# Side-chain replacements in a nanobody against an Ogr/Delta-type zinc finger protein

A helical tryptophan, among methionines, alanines and arginines, marks the binding site on the zinc finger Ogr/Delta-type domain-containing protein of Flavonifractor plautii. All structures and binding changes described here are computed predictions, not observations.

Target sequence: MRRKNMSKMAPRVLRCPICGSVAQIRPASEIYHDPQRTDELYVCKNYPKCNCYVGMRRGTRIPLGTLADGDLRHLRIRAHRKFDQIWQSGAMSRDSAYHWLAAALGIPYDQTHIGQFGTYHCQEVIEKCDRILAMRQSAQTA

Starting nanobody: EVQLVESGGGVVQPGGSLRLSCVASRINFRFSIFAWYRQTPGNQRDWLATIFPDGNTDYADSVKGRFTVSRDNAKNTVYLQMNSLRPEDTALYYCRDIIYDYWGQGTLVTVSS

This is the structural model for those sequences.
Amino acid sequence: MRRKNMSKMAPRVLRCPICGSVAQIRPASEIYHDPQRTDELYVCKNYPKCNCYVGMRRGTRIPLGTLADGDLRHLRIRAHRKFDQIWQSGAMSRDSAYHWLAAALGIPYDQTHIGQFGTYHCQEVIEKCDRILAMRQSAQTA
Amino acid sequence: EVQLVESGGGVVQPGGSLRLSCVASRINFRFSIFAWYRQTPGNQRDWLATIFPDGNTDYADSVKGRFTVSRDNAKNTVYLQMNSLRPEDTALYYCRDIIYDYWGQGTLVTVSS
């Protein structure tokens, strides 16, 4: 897989796609009110009025995707959870599942990152994965 | 645009065998998921079998052990080998591309007693 840090350093200015303001690095403990969290987030400058933030790749300041509000963050989590069930079930390898997803969405394989998906693509992931999971559930309950 | 064309249907005696083919075009066939369904008049389409890119398969209990799905990536073709056919297998058989939810026109299988 790929695309591993072919990308340069973390972007110097990351902007919130909802309100256009810059993102600031803030402790996740402040945002989640959880003193056990030691990680950092990119958080919209207008937070909490603009409820947009995104996490970082572990051990780096590379954003996991674009800043997202609560609804899009939840949708991305749902989509990723559904997608992971495809390859965790043994239907295909993880690499094959990403190739399948890229083909299913009509996008390049190297751009198939759920953390960068908007609402439309997340809904497409959920719908297409649910179709496969429903078919597999029928086979297993027989 | 995706196009699926089924063939290989026909009339066969109970206990006989048929091999259906589904040729796909304008699709990234290698990474696609295909399924076979069948339909009798007045009823919904019944799922029969699914084949995944890595060659893994799932089967409905009604056909498990009698039907085998396979794929040939070089020919962009999915097959359904049907053995030990029964009169209740009489139906219009469809292949389906799960990515685009596209269906072929179907091929008729008649198992006459």

Numbering is sequential along each chain and follows no antibody scheme. Every replacement is in the binder, and each design is compared with the parent sequence, the best one so far.

(1) Predicted affinity for F52I+D101Q: about level with the parent sequence, which is kept. The binder docks differently. CDR2 position 52 leaves target A91, I132 and R136 for H99, while CDR3 position 101 leaves target R131 to hydrogen-bond with S89 and rest against R136.

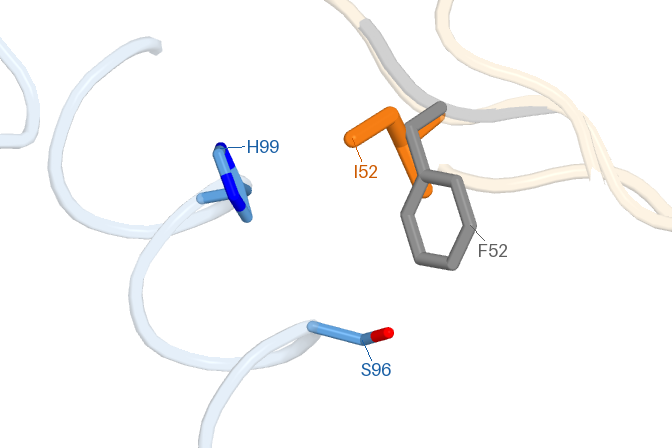
F52I near target S96 and H99, with the old binder overlaid on the new pose (old side chain gray, new orange, target residues blue). Throughout, dashed lines are the polar contacts of just the one model drawn; only those that persist from model to model count as bonds in the text.

(2) The bottom line on F31Y+I98N is improved predicted binding, and this becomes the parent sequence. In CDR1, Y31 keeps the contact with target H99. In CDR3, position 98 trades target R131 and M135 for a hydrogen bond to W100, and binder D54 gains one to target S93. An amide plausibly suits the tryptophan's ring NH, though neither replacement is tested alone.

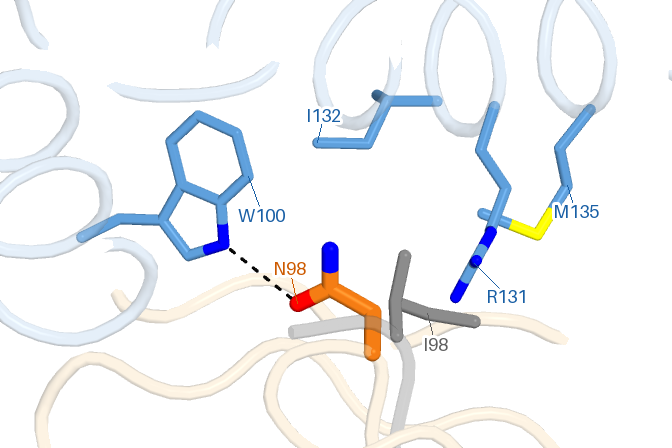
I98N among target W100, R131, I132 and M135.

(3) Modeling suggests that with N98T+D101E the binder roughly retains its affinity, so the parent sequence stands. T98 still hydrogen-bonds to target W100 and touches I132, and E101 preserves the aspartate's salt bridge to target R131. Both replacements appear to conserve the relevant chemistry.

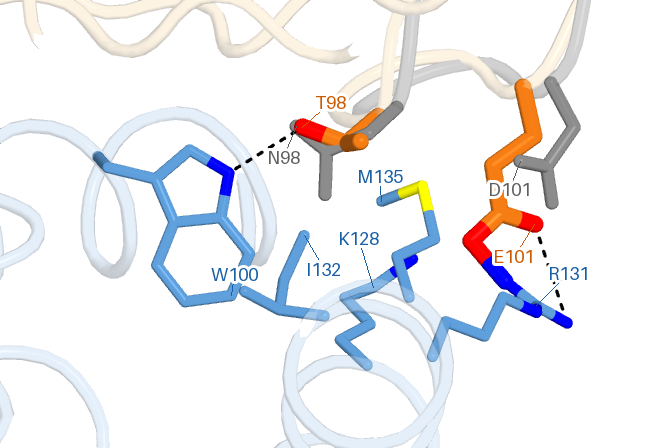
N98T+D101E beside target W100, K128, R131, I132 and M135.

(4) Predicted affinity for Y31R+T50N: a steep decline from the parent sequence. Previously Y31 lies against target H99, and CDR2's T50 grazes target M135. The design cannot be placed reliably, so loss of the aromatic contact is only a possible cause.

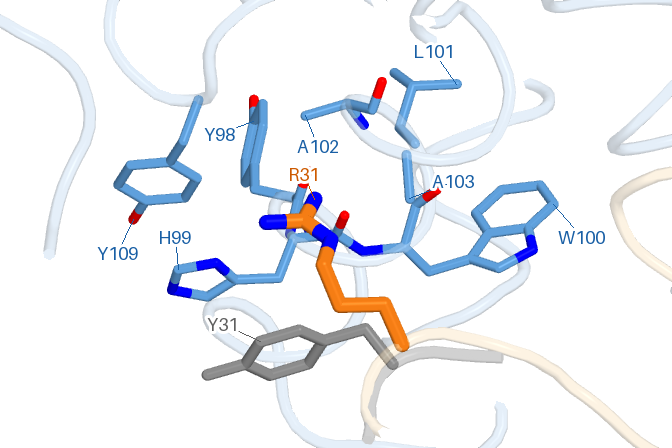
Y31R overlaid on the earlier pose, near target H99, W100 and A103.

(5) For D54N+N98D, the prediction is poorer binding. In CDR2, N54 loses the hydrogen bonds to target S93 and S96 and only brushes G90, A91 and M92. D98 exchanges the bond to target W100 for a salt bridge with R131, which apparently cannot offset the losses. Binder N28 and N56 also lose packing.

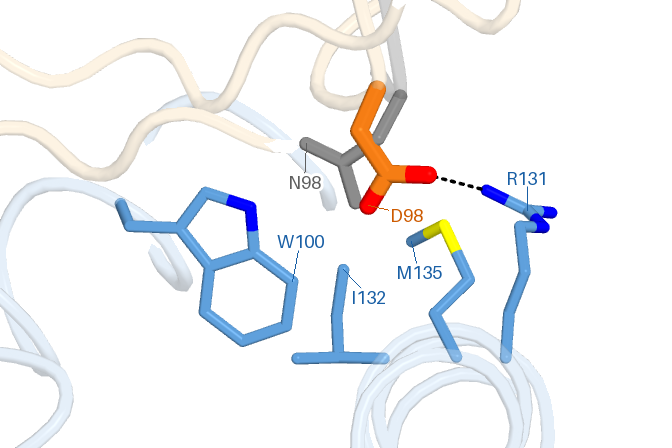
N98D among target W100, R131, I132 and M135.

(6) Modeling suggests that with I33F+F52L the binder loses much of its affinity. In the parent sequence, CDR1's I33 nestles among target M92, W100 and I132, and F52 covers target A91, M92 and R136. No dependable pose emerges; a phenyl ring at 33 may be too bulky for that hydrophobic patch.

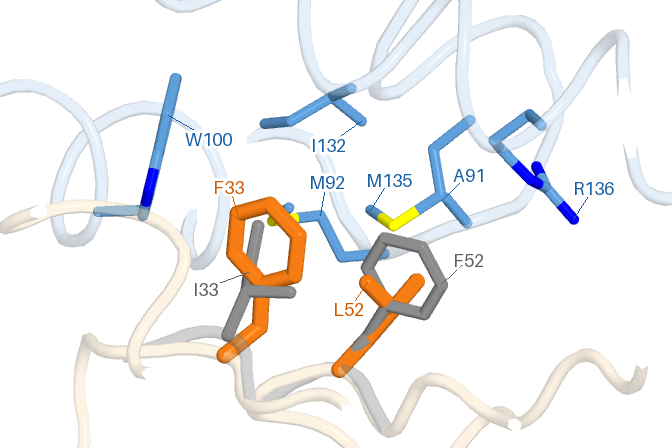
I33F+F52L overlaid on the earlier pose, near target A91, M92, W100, I132 and R136.

(7) Predicted affinity for Y31R+D58E: far below the parent sequence. CDR2's D58 had paired with target R136 and touched A139, and the new contacts are uncertain. Glutamate keeps the charge, and Y31R recurs from design 4, so suspicion falls on the arginine, without proof.

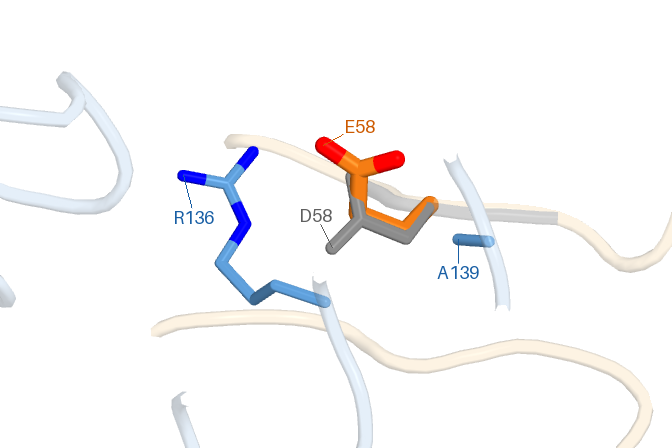
D58E overlaid on the earlier pose, beside target R136 and A139.

(8) The net result of F52I+D101Y is much poorer predicted binding. The binder reorients, with I52 on target H99 and Y101 against target S89, A91 and R136, and the salt bridge to R131 is gone. Design 1 shifts similarly at no evident cost, so F52I alone may not explain the drop.

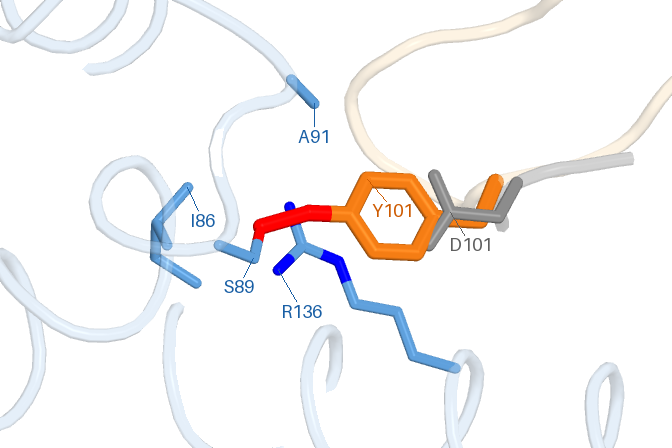
D101Y near target I86, S89, A91 and R136, with the old binder overlaid on the new pose.

(9) Modeling suggests that with S32N+D101Q the binder gains affinity, and both replacements enter the parent sequence. CDR1 position 32 has no stable target contact before or after. Q101 lies against target R131 without the former salt bridge. Binder Y31 now also reaches target S96, and binder R96 no longer sits close to target R131. Reduced repulsion between these arginines may help, but neither replacement can be credited alone.

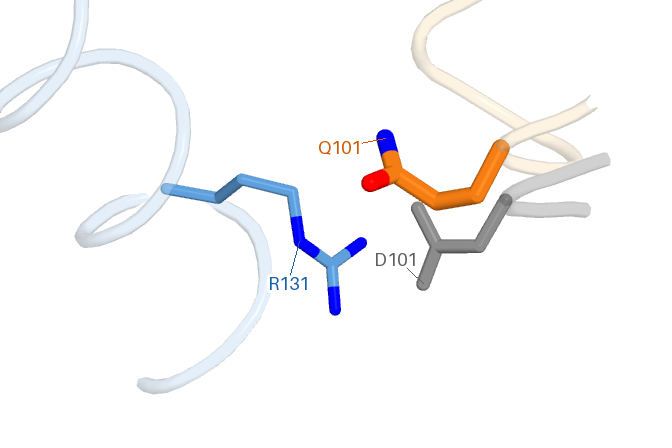
D101Q beside target R131.

(10) Predicted affinity for Y31Q+D54N: a large decline from the parent sequence. In an altered pose, position 31 moves from target S96 and H99 to A103 and A104. N54 merely skims target H99, without the aspartate's hydrogen bonds, which may have held the original orientation.

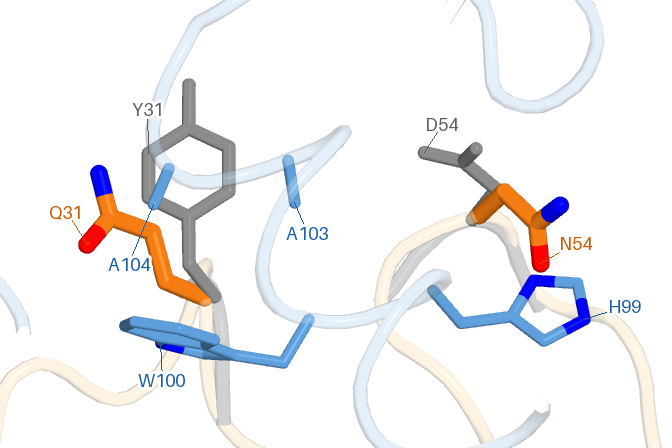
Y31Q+D54N near target H99, W100, A103 and A104, with the old binder overlaid on the new pose.

(11) The bottom line on P53A+N98V is much poorer predicted binding. In CDR2, A53 retains little of the proline's contact with target M92. V98 meets target M135, but its side chain cannot hydrogen-bond to W100, a likely cost. Binder Y31 also loses target S96.

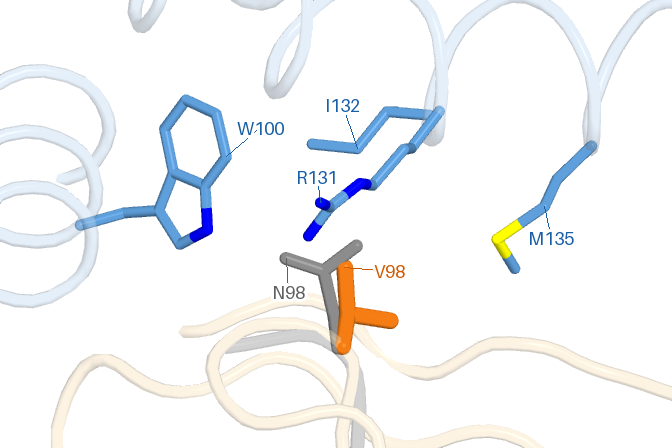
N98V among target W100, R131, I132 and M135.

(12) Modeling suggests that Y31L+D54T sharply lowers affinity, and it yields no trustworthy pose. Leucine removes the ring lying on target S96 and H99, while threonine probably cannot reproduce the carboxylate's bonds to target S93 and S96.

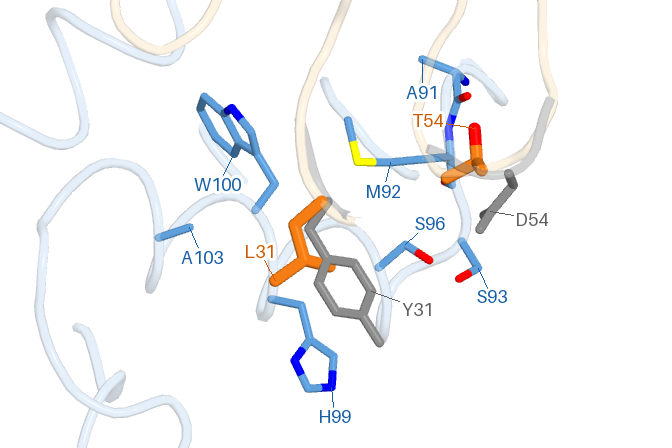
Y31L+D54T overlaid on the earlier pose, near target M92, S93, S96 and H99.

(13) Predicted affinity for T50L+N56M: a steep fall from the parent sequence. There, T50 touches target M135, and CDR2's N56 hydrogen-bonds to the target backbone at G90 and A91. Methionine lacks the amide for those bonds, which may matter, although the new arrangement is unresolved.

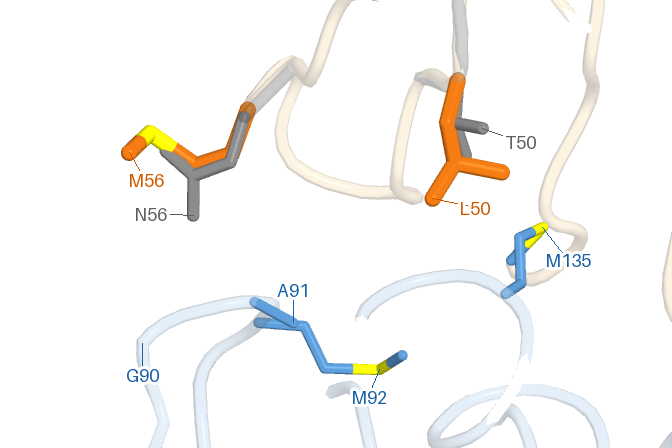
T50L+N56M overlaid on the earlier pose, near target G90, A91, M92 and M135.

(14) For Y31T+F52E, the prediction is far poorer binding. The binder shifts, taking T31 to target A103 and A104. Position 52 abandons target A91 and R136 for H99 and a hydrogen bond with S96, seemingly a poor exchange for two aromatic contacts.

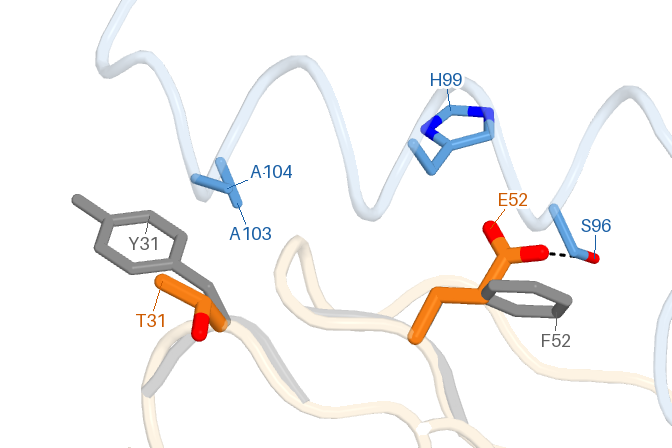
Y31T+F52E near target S96, H99, A103 and A104, with the old binder overlaid on the new pose.

(15) Modeling suggests that with I33R+D54V the binder loses a great deal of affinity. Its placement is uncertain, but arginine would bring a charge to the hydrophobic patch of target M92, W100 and I132, and valine's side chain cannot bond to the target serines.

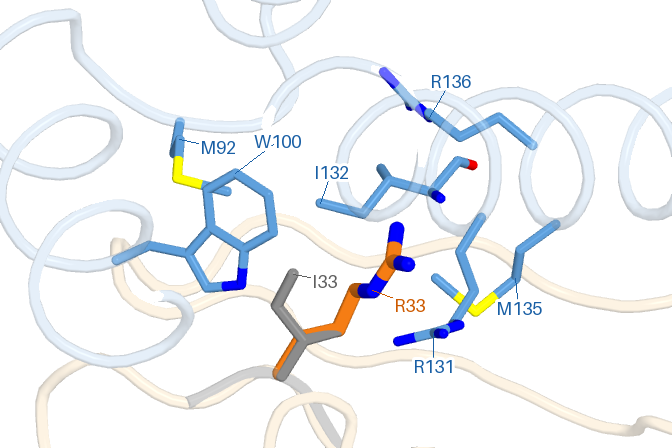
I33R overlaid on the earlier pose, near target M92, W100 and I132.

(16) Predicted affinity for T50E+P53S: far below the parent sequence. T50 and P53 had rested on target M135 and M92, respectively, and the design has no reliable pose. More polar side chains may be ill suited to these methionines.

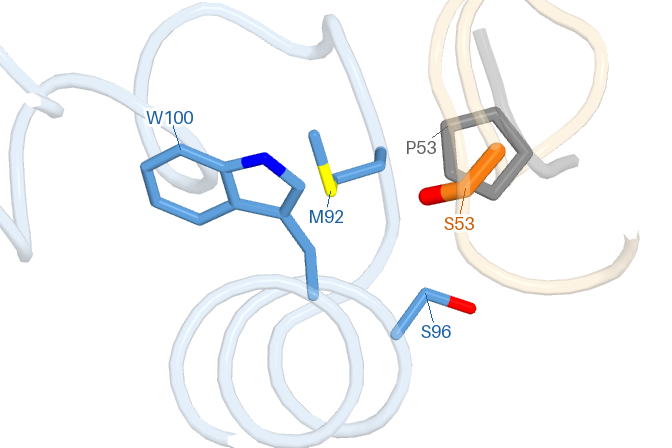
P53S overlaid on the earlier pose, near target M92, S96 and W100.

(17) The net result of N28T+D54L is much poorer predicted binding. The pose changes, and neither new residue holds a target contact. CDR1's N28 had only grazed target A103, so the loss of D54's hydrogen bonds is the likelier cause.

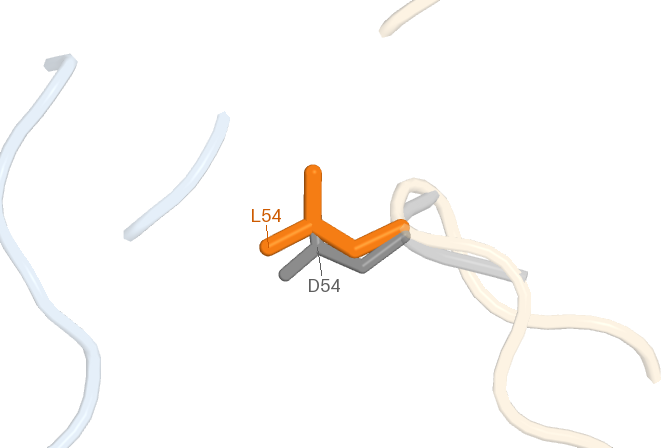
D54L with the old binder overlaid on the new pose and no target residue close enough to draw.

The best overall is design 9, which carries F31Y+S32N+I98N+D101Q. It has a confidently modelled interface and is predicted to bind far better than the starting nanobody.

Final sequence: EVQLVESGGGVVQPGGSLRLSCVASRINFRYNIFAWYRQTPGNQRDWLATIFPDGNTDYADSVKGRFTVSRDNAKNTVYLQMNSLRPEDTALYYCRDNIYQYWGQGTLVTVSS

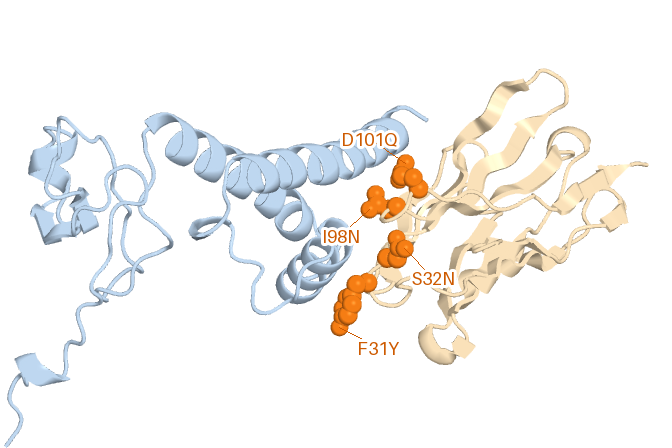
The final complex, with the target pale blue, the binder pale orange and side chains that differ from the start as orange spheres.

Because replacements come in pairs, preferences at single positions are inferences. In CDR1, the predictions favor an aromatic ring at 31 against target H99, and isoleucine at 33 among target M92, W100 and I132. In CDR2 they favor D54 bonded to target S93 and S96, and N56 to the target backbone at G90 and A91. Binder T50, P53 and F52 supply packing, and D58 pairs with target R136. In CDR3 they favor a small, neutral hydrogen-bonding side chain at 98 for target W100, and glutamine at 101 beside target R131, at least alongside binder N32.

The predictions argue against removing the ring at 31, adding bulk or charge at 33, or disturbing the CDR2 packing. The most consistent warning concerns binder D54: every design that replaces it is predicted to bind more weakly.